# Antibody Fv mutations against a UTRA domain-containing protein

The target is a UTRA domain-containing protein from Hyphomicrobiales: MPVEIDRPVAGDEVVLLERTTPQRYREWLIALTGGIEGVPAEIRNRIPAPEEELKTLLARMLPGDELWLARSRRFEPTALIGNRGIAVVRNGHAVWYRIGMHH

Starting Fv, numbered sequentially along each chain: VH: EVQLVQSGAEVKKPGSSVKVSCKASGGTLSSVGFNWVRQAPGQGLEWMGGILRFLGVSNYAQKFQGRVTITADESTSTAYMELSSLRSEDTAVYFCARLFFPGHKWYEIWGQGTMVTVSS VL: QSVLTQPPSASGTPGLRVTISCSGSSSNIGKGTVNWYQHLPGTAPKLLIHSNNKRPSGVPDRFSGSKSGTSASLAISGLQSEDEADYYCAASQYLFLKEVFGGGTKLTVL

Folding the sequences together gives this model.
């Protein structure tokens, strides 16, 4: 059974950064890993499409909802505090959040 | 302070399987991913495989393809490595490592190691 | 038999500089990046250098790494007695999703 990793949040629990898409979110996380070169060819075909990876989060969206890059309110990455992720935003407020990277 | 605590030493018979756990304490598991490395007595370090959660992908060294499975359980902050069809040459200390990327710098935390002895 | 070749041993004098070489191929070092690990027997390995030449927090700046073509080098300046350890290079493509280790170098501080 897949473990639910999408959590409901109040709008002030995360800081919204910018509107995004599943593909741009994946690229953002890859960029945060310090400039990793392209994915090896033998692995590339086994990586789910970005939309498939986010399938359960996307299923929570209603018409008019947006996807936003976001971070935790407490955020000191060099002290290993906080996280970055992707939020479903409804009427200007985050309602669901998935952590993509803990610091 | 985050620590990785691995399951205890195991003695296994040839042909059986072992599942080593690696639990993050004092923090969460959902970092970039987990890496598994072993060291047989008198030998160097040997990469076994790893998993990247944010990409939904795992990969294994060719030597272990078909015998190793690496998984993670976010709800318990625990990573697992299962090695099947054990042989005496699988006797080794098995390490897990967790990767972090604070400010584009790679940071790793390693577990204490788990001795697995395979003997008849 | 390791995919990456390191000298089995090296020695250095306290206060001076030592280098440890790592030789690979176009299929590993040539198209990936190199990490270096310090390993004291009985303990867990410690990451010293990642992405060819970058140090994680807490690693002294007397450790430095470089990569050229299909080879890499770890340099330790201001050598200290506690630097006596085994040192491993590793070639990675996309973090740890494709990684191979060198055979290791036992460094003795004389």
């Amino acid at each position: 059974m897949p473990v639910e990793i999408d959590r409901p949040v109040a709008g002030d629990e995360v800081v919204l950064l910018e509107r995004t898409t599943p593909q741009r979110y994946r690229e953002w996380l890859i960029a945060l890993t310090g400039g990793i070169e392209g994915v090896p060819a033998e692995i590339r075909n086994r990586i789910p499409a970005p939309e498939e990876e986010l399938k359960t989060l996307l299923a929570r969206m209603l018409p008019g909802d947006e996807l936003w890059l976001a971070r935790s309110r407490r955020f000191e990455p060099t002290a290993l505090i906080g996280n970055r992720g992707i939020a479903v935003v409804r009427n200007g407020h985050a309602v669901w959040y998935r952590i993509g990277m803990h610091h | 302070e985050v620590q990785l605590v691995q399951s205890g030493a195991e003695v296994k018979k040839p042909g059986s399987s072992v599942k080593v756990s690696c639990k993050a304490s004092g923090g969460t598991l959902s970092s970039v991913g987990f890496n598994w490395v072993r060291q047989a007595p008198g030998q160097g370090l040997e990469w076994m495989g790893g998993i990247l959660r944010f990409l939904g992908v795992s990969n294994y060294a060719q030597k272990f393809q078909g015998r190793v499975t690496i998984t993670a359980d976010e709800s318990t902050s625990t990573a697992y490595m299962e090695l099947s069809s054990l042989r005496s040459e699988d006797t080794a200390v098995y390490f897990c490592a967790r990767l972090f990327f604070p400010g584009h710098k790679w940071y790793e935390i390693w577990g204490q190691g788990t001795m697995v002895t395979v003997s008849s | 038999q390791s995919v990456l070749t390191q000298p089995p041993s090296a020695s250095g004098t306290p206060g001076l500089r030592v280098t440890i070489s790592c030789s690979g191929s176009s299929s590993n070092i040539g198209k990936g990046t190199v990490n270096w690990y310090q390993h004291l027997p009985g303990t867990a390995p410690k990451l010293l250098i990642h992405s060819n030449n970058k140090r994680p927090s807490g690693v002294p700046d007397r450790f430095s790494g470089s990569k050229s073509g299909t080879s890499a080098s770890l340099a330790i300046s201001g050598l200290q007695s506690e630097d006596e350890a085994d040192y491993y290079c590793a070639a990675s493509q996309y973090l740890f999703l494709k990684e191979v280790f060198g055979g290791g170098t036992k460094l003795t501080v004389l």

All structures and binding changes reported here are computational predictions, not experimental observations.

## Candidate 1

The main finding on mutating heavy-chain phenylalanine 100 to tyrosine, heavy-chain phenylalanine 101 to arginine and light-chain phenylalanine 96 to glycine is that the predicted interaction strengthens. In CDR-H3, Phe100 only rests against target His103, whereas Tyr100 packs and hydrogen-bonds with both His102 and His103. Arg101 replaces packing on target Thr33 with a hydrogen bond to its backbone. Light-chain position 96 makes no stable contact either way. The added hydrogen bonds may explain the gain, and this candidate becomes the current lead.

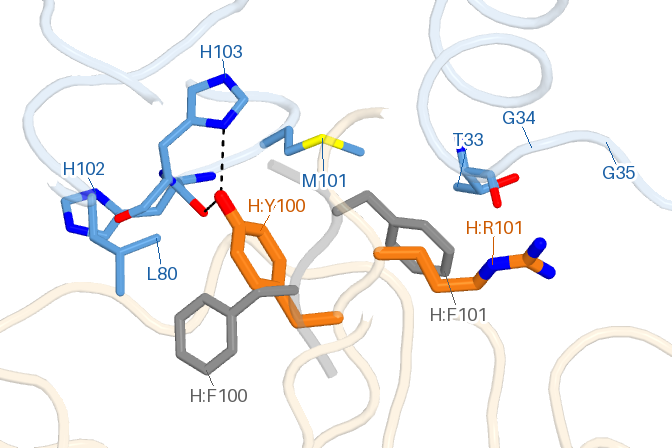
Heavy-chain phenylalanine 100 to tyrosine and phenylalanine 101 to arginine near target Thr33, His102 and His103, with old side chains gray, new ones orange and target residues blue. Each close-up shows one of several predicted models, with close polar atoms joined by dashes; the text counts only contacts that most of the models share.

## Candidate 2

Predicted affinity after mutating heavy-chain serine 58 to lysine and glycine 103 to lysine: improved. Position 58 keeps its backbone hydrogen bond to target Arg46. Gly103 only grazes target Leu32, but Lys103 bonds to it backbone to backbone and packs on Gly34. Heavy-chain Val32 and Arg98 gain contacts with target Met101 and His102, respectively, although Arg101 loses its bond to Thr33. A better-seated CDR-H3 is a plausible cause, and both lysines enter the current lead.

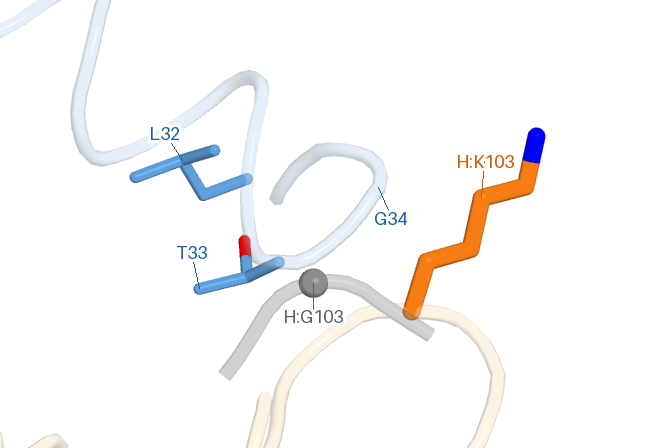
Heavy-chain glycine 103 to lysine beside target Leu32, Thr33 and Gly34, with the old binder laid onto the new pose.

## Candidate 3

According to the model, returning heavy-chain tyrosine 100 to phenylalanine likely diminishes binding. Tyr100 packs on target Leu80, Met101 and His103 and hydrogen-bonds to His103; phenylalanine keeps only the His103 packing. The two differ by a hydroxyl, which probably anchors the ring against the target's C-terminus. Tyr100 stays.

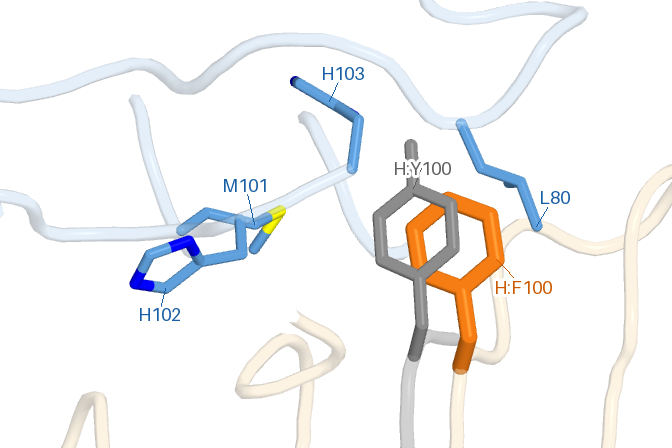
Heavy-chain tyrosine 100 to phenylalanine near target Leu80, Met101, His102 and His103.

## Candidate 4

Our reading of heavy-chain tyrosine 107 to alanine: probably a large loss in predicted affinity. Tyr107 in CDR-H3 lies against target Leu80, a hydrophobic contact that alanine is too short to keep. Heavy-chain Val32 and Tyr100 also lose target Met101, suggesting that the ring supports the surrounding interface. The current lead is unchanged.

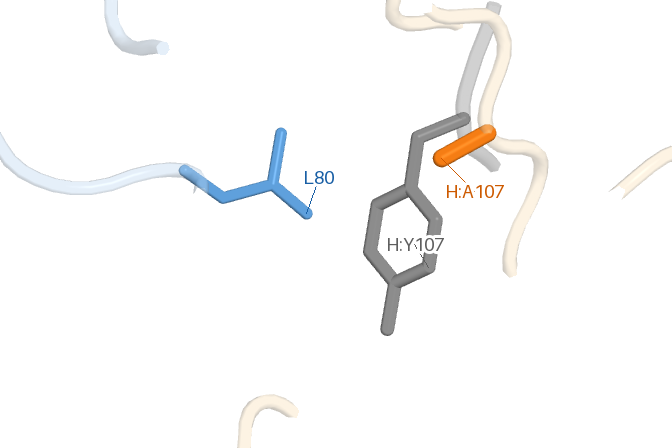
Heavy-chain tyrosine 107 to alanine beside target Leu80.

## Candidate 5

Our model suggests that mutating heavy-chain serine 31 to alanine, leucine 55 to asparagine and tyrosine 107 to histidine greatly hinders recognition of the target. No reliable pose emerges, so new contacts cannot be assigned. In the current lead, Leu55 in CDR-H2 sits among target Arg26, Ile30, Ile36 and Ile47, Tyr107 covers Leu80, and Ser31 brushes Gly100 and His102. More polar side chains at two hydrophobic contacts may be responsible. None of the mutations is kept.

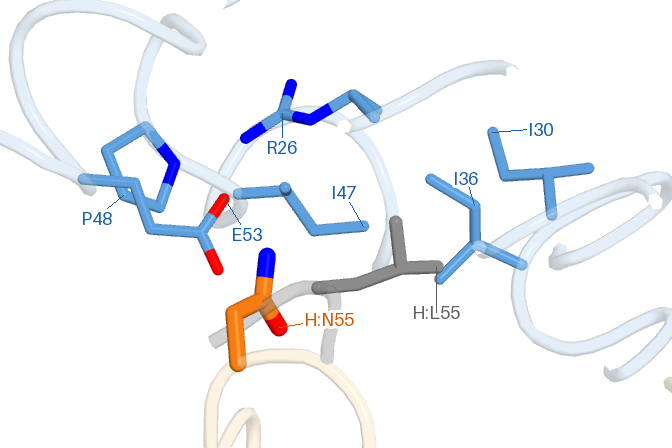
Heavy-chain leucine 55 to asparagine near target Arg26, Ile30, Ile36 and Ile47.

## Candidate 6

The likely effect of mutating heavy-chain isoleucine 51 to leucine, leucine 52 to phenylalanine and leucine 55 to isoleucine is much weaker predicted binding. Position 51 has no stable target contact either way, and position 52 loses its marginal one with Ile36. Ile55 holds target Ile30 and Ile47 but not Arg26 or Ile36. Altered branching and added bulk may reshape CDR-H2, although the mutations cannot be separated. The current lead stands.

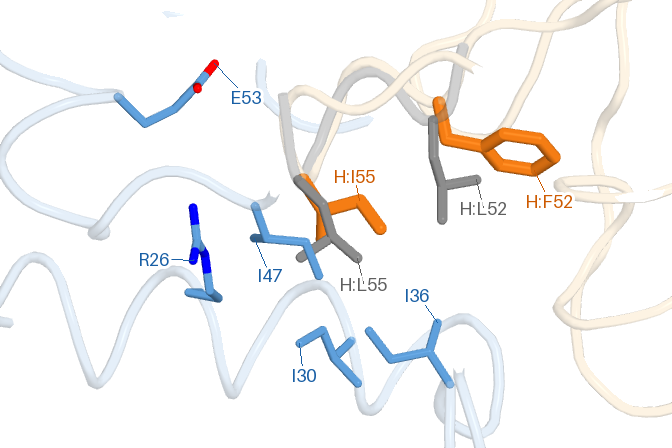
Heavy-chain leucine 55 to isoleucine and leucine 52 to phenylalanine near target Arg26, Ile30, Ile36 and Ile47.

## Candidate 7

The key point about mutating heavy-chain serine 30 to tyrosine and phenylalanine 54 to aspartate is that the predicted interaction weakens sharply. The model cannot place this candidate with confidence. Phe54 normally packs on Leu29 and Ile30 of a target helix, where a charged aspartate would be costly to bury. Ser30 only skims target His102, and a bulky tyrosine could add to the problem. Both mutations are dropped.

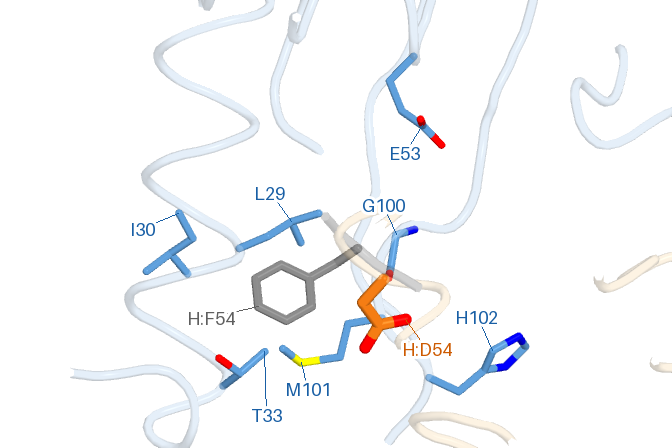
Heavy-chain phenylalanine 54 to aspartate near target Leu29, Ile30 and Thr33.

## Candidate 8

Computed affinity after mutating light-chain tyrosine 94 to phenylalanine and leucine 97 to phenylalanine: reduced. In CDR-L3, Tyr94 lies along target Ile36, Gly38, Val39 and Pro40. Phe94 gives up Gly38 but gains Ile43 and a backbone bond to Glu37, while position 97 loses its faint contact with Ile43. Heavy-chain Arg98 also releases target His102. These mixed changes do not clearly explain the decline, and the current lead is retained.

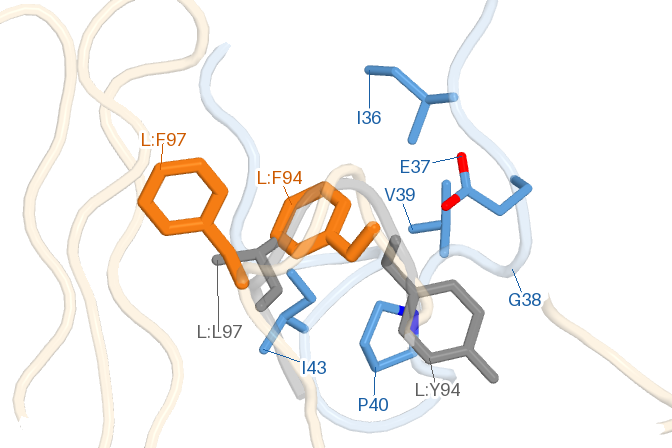
Light-chain tyrosine 94 and leucine 97, each to phenylalanine, near target Ile36, Gly38, Val39, Pro40 and Ile43.

## Candidate 9

By the model's account, heavy-chain leucine 52 to valine likely enhances binding. Leu52 makes only glancing contact with target Ile36, and Val52 has no stable contact. The gains lie elsewhere: heavy-chain Thr28 hydrogen-bonds to target His102, Arg53 to the Ile99 backbone and Arg98 to the His103 backbone. The smaller side chain may let the heavy-chain loops settle against the target's C-terminal strand. This candidate becomes the current lead.

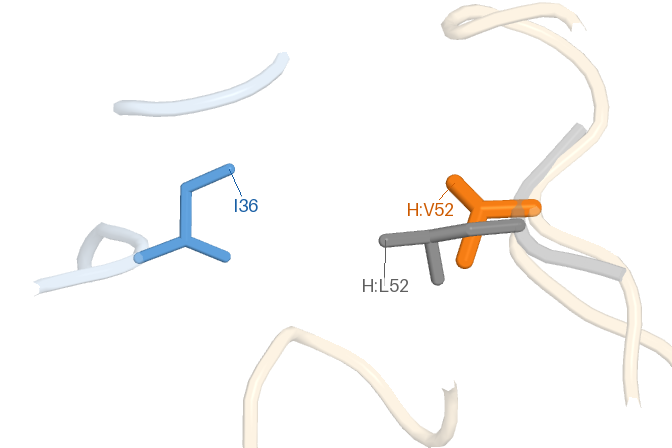
Heavy-chain leucine 52 to valine near target Ile36.

## Candidate 10

Our assessment of heavy-chain asparagine 59 to methionine: probably a steep fall in predicted affinity. Asn59 in CDR-H2 packs on target Ile43 and hydrogen-bonds to Arg46. Methionine touches both but loses the bond, and light-chain Tyr94 loses target Gly38. New light-chain contacts, including a salt bridge from Lys98 to target Glu42, do not compensate. Arg46 appears to need a polar partner here, and Asn59 stays.

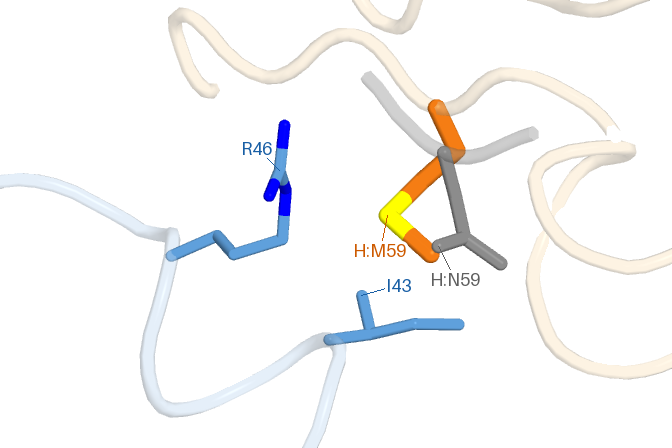
Heavy-chain asparagine 59 to methionine beside target Ile43 and Arg46.

## Candidate 11

The model suggests that mutating heavy-chain arginine 98 to histidine and light-chain leucine 95 to isoleucine severely hinders recognition. His98 lacks the arginine's hydrogen bond to the target His103 backbone, and Ile95 lacks the leucine's packing on Thr33 and Ile36. The Fv moves, and heavy-chain Ser31 and Arg53 lose their bonds to the target's C-terminal strand. Shorter reach at 98, different branching at 95, or both may be responsible. Neither mutation is adopted.

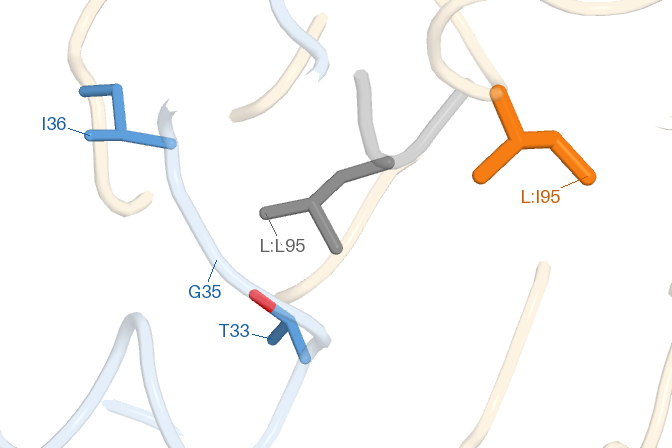
Light-chain leucine 95 to isoleucine near target Thr33, Gly35 and Ile36.

## Candidate 12

The expected effect of mutating heavy-chain leucine 55 to isoleucine, heavy-chain tyrosine 100 to threonine and light-chain tyrosine 94 to lysine is far weaker binding. Ile55 keeps target Arg26 and Ile47, but Thr100 makes no stable contact. Lys94 trades the tyrosine's hold on target Gly38, Val39 and Pro40 for a hydrogen bond to the Gly34 backbone, and the pose changes. Removing both aromatic rings probably matters most, though neither is tested alone here. The current lead remains.

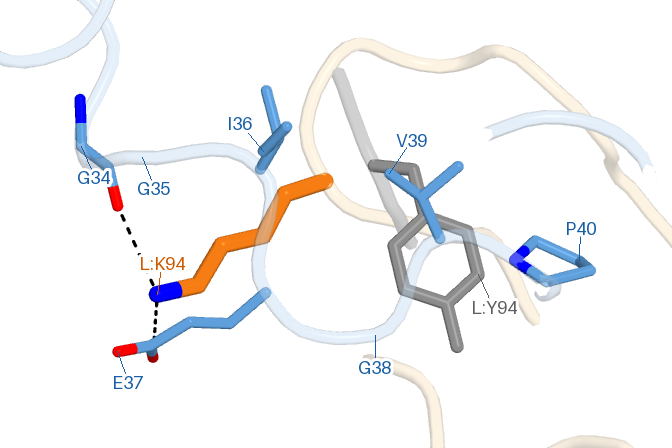
Light-chain tyrosine 94 to lysine along the target loop from Gly34 to Pro40.

## Candidate 13

The central result of mutating heavy-chain serine 31 to leucine, phenylalanine 54 to tyrosine and leucine 55 to phenylalanine is a greatly weakened predicted interaction. No trustworthy pose is obtained. In the current lead, Ser31 hydrogen-bonds to the target His102 backbone, Phe54 packs on Leu29, Ile30 and Thr33, and Leu55 on Arg26 and Ile47. Every replacement is larger, so crowding is plausible. All are discarded.

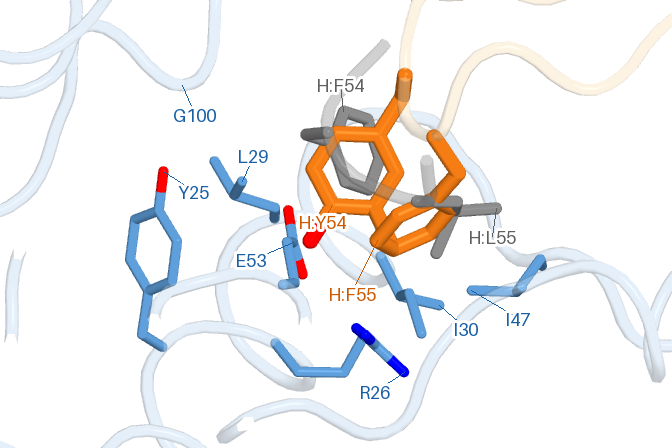
Heavy-chain phenylalanine 54 to tyrosine and leucine 55 to phenylalanine near target Arg26, Leu29, Ile30 and Ile47.

## Candidate 14

Modelled affinity after heavy-chain tyrosine 100 to leucine: greatly reduced. Leucine keeps none of the tyrosine's contacts with target Leu80, Met101, His102 and His103. The Fv repositions, and heavy-chain Ser31, Arg98 and Lys103 lose hydrogen bonds to the target backbone. Since phenylalanine costs less in candidate 3, albeit on an earlier lead, both ring and hydroxyl appear to contribute. Tyr100 is retained.

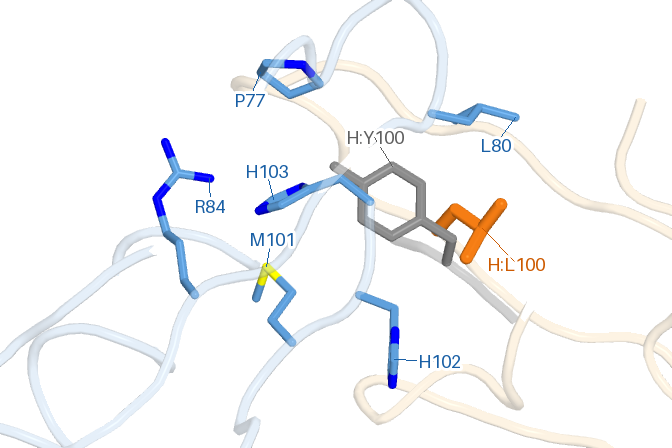
Heavy-chain tyrosine 100 to leucine near target Leu80, Met101, His102 and His103.

## Candidate 15

Going by the model, light-chain leucine 95 to lysine likely diminishes binding substantially. Lysine still touches target Ile36 but replaces packing on Thr33 with a hydrogen bond to its backbone. Heavy-chain Ser31, Val32 and Arg98 also lose contacts at the target's C-terminus. The new bond probably cannot repay placing a charge on this largely nonpolar surface, and Leu95 stays.

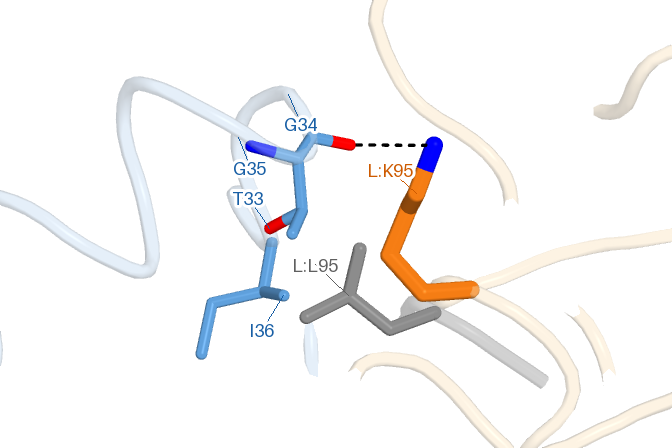
Light-chain leucine 95 to lysine beside target Thr33, Gly34, Gly35 and Ile36.

## Candidate 16

Our reading of heavy-chain serine 30 to proline, asparagine 59 to leucine and tyrosine 100 to phenylalanine: probably a major loss in predicted affinity. The model settles on no dependable pose. The mutations remove the polar groups through which Asn59 and Tyr100 likely bond to target Arg46 and His103, consistent with candidates 10 and 3. Proline may also distort CDR-H1 near target His102. The current lead is kept.

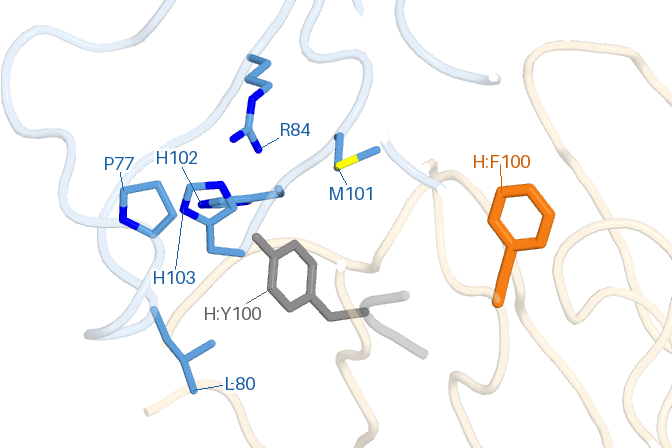
Heavy-chain tyrosine 100 to phenylalanine near target Leu80, Met101, His102 and His103, with the variant laid onto the earlier design's pose.

## Candidate 17

Our model indicates that mutating heavy-chain lysine 103 to asparagine, heavy-chain tyrosine 107 to leucine and light-chain tyrosine 94 to phenylalanine strongly hinders recognition. Position 103 leaves target Leu32, Thr33 and Gly34 and only brushes Pro77, Thr78 and Arg84. Leu107 loses target Leu80, as alanine does. Phe94 spreads onto target Ile36, Ile43 and Ile47 but loses the hydrogen bond to Gly38. The pose is displaced, and the extra packing apparently cannot offset the lost anchors. These mutations are not carried forward.

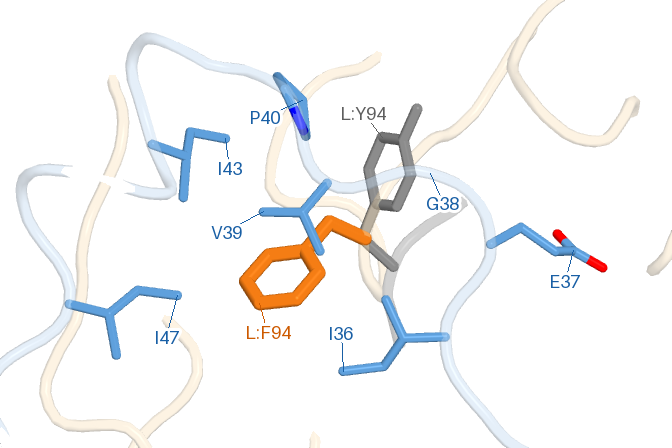
Light-chain tyrosine 94 to phenylalanine near target Ile36, Gly38, Val39, Pro40, Ile43 and Ile47.

## Final design and target preferences

Candidate 9 is the best design overall, with a confidently modelled interface and much stronger predicted binding than the starting Fv. It carries heavy-chain Val52, Lys58, Tyr100, Arg101 and Lys103 and light-chain Gly96.

Final sequence: VH: EVQLVQSGAEVKKPGSSVKVSCKASGGTLSSVGFNWVRQAPGQGLEWMGGIVRFLGVKNYAQKFQGRVTITADESTSTAYMELSSLRSEDTAVYFCARLYRPKHKWYEIWGQGTMVTVSS VL: QSVLTQPPSASGTPGLRVTISCSGSSSNIGKGTVNWYQHLPGTAPKLLIHSNNKRPSGVPDRFSGSKSGTSASLAISGLQSEDEADYYCAASQYLGLKEVFGGGTKLTVL

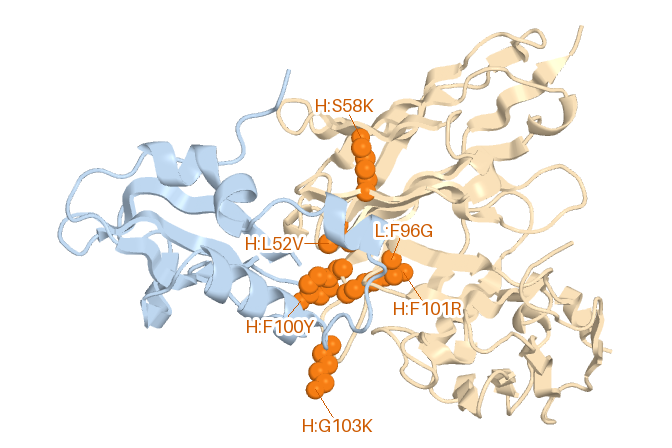
The whole final complex, with the target pale blue, the binder pale orange and side chains that differ from the start as orange spheres.

At the target's C-terminus and nearby Leu80, the predictions favor aromatic packing backed by hydrogen bonds. Heavy-chain Tyr100 and Tyr107 supply the rings, while Thr28, Ser31, Arg53 and Arg98 add polar contacts. The compact heavy-chain Val52 appears to help indirectly.

On the surface formed by target Leu29, Ile30, Thr33, Ile36 and Ile47, they favor closely fitted nonpolar side chains: heavy-chain Phe54 and Leu55 and light-chain Leu95. Target Arg46 prefers a hydrogen-bonding partner such as heavy-chain Asn59. Light-chain Tyr94 suits the target loop from Gly38 to Pro40, and heavy-chain Lys103 suits the backbone around Leu32. The evidence for heavy-chain 54, 55 and 103 and light-chain 94 comes only from combined mutations.

The predictions argue against shrinking the CDR-H3 tyrosines, removing the hydroxyl of heavy-chain Tyr100, trading the heavy-chain Asn59 hydrogen bond for nonpolar packing, and putting charge on the hydrophobic contacts. More tentatively, they disfavor added bulk in CDR-H1 and CDR-H2.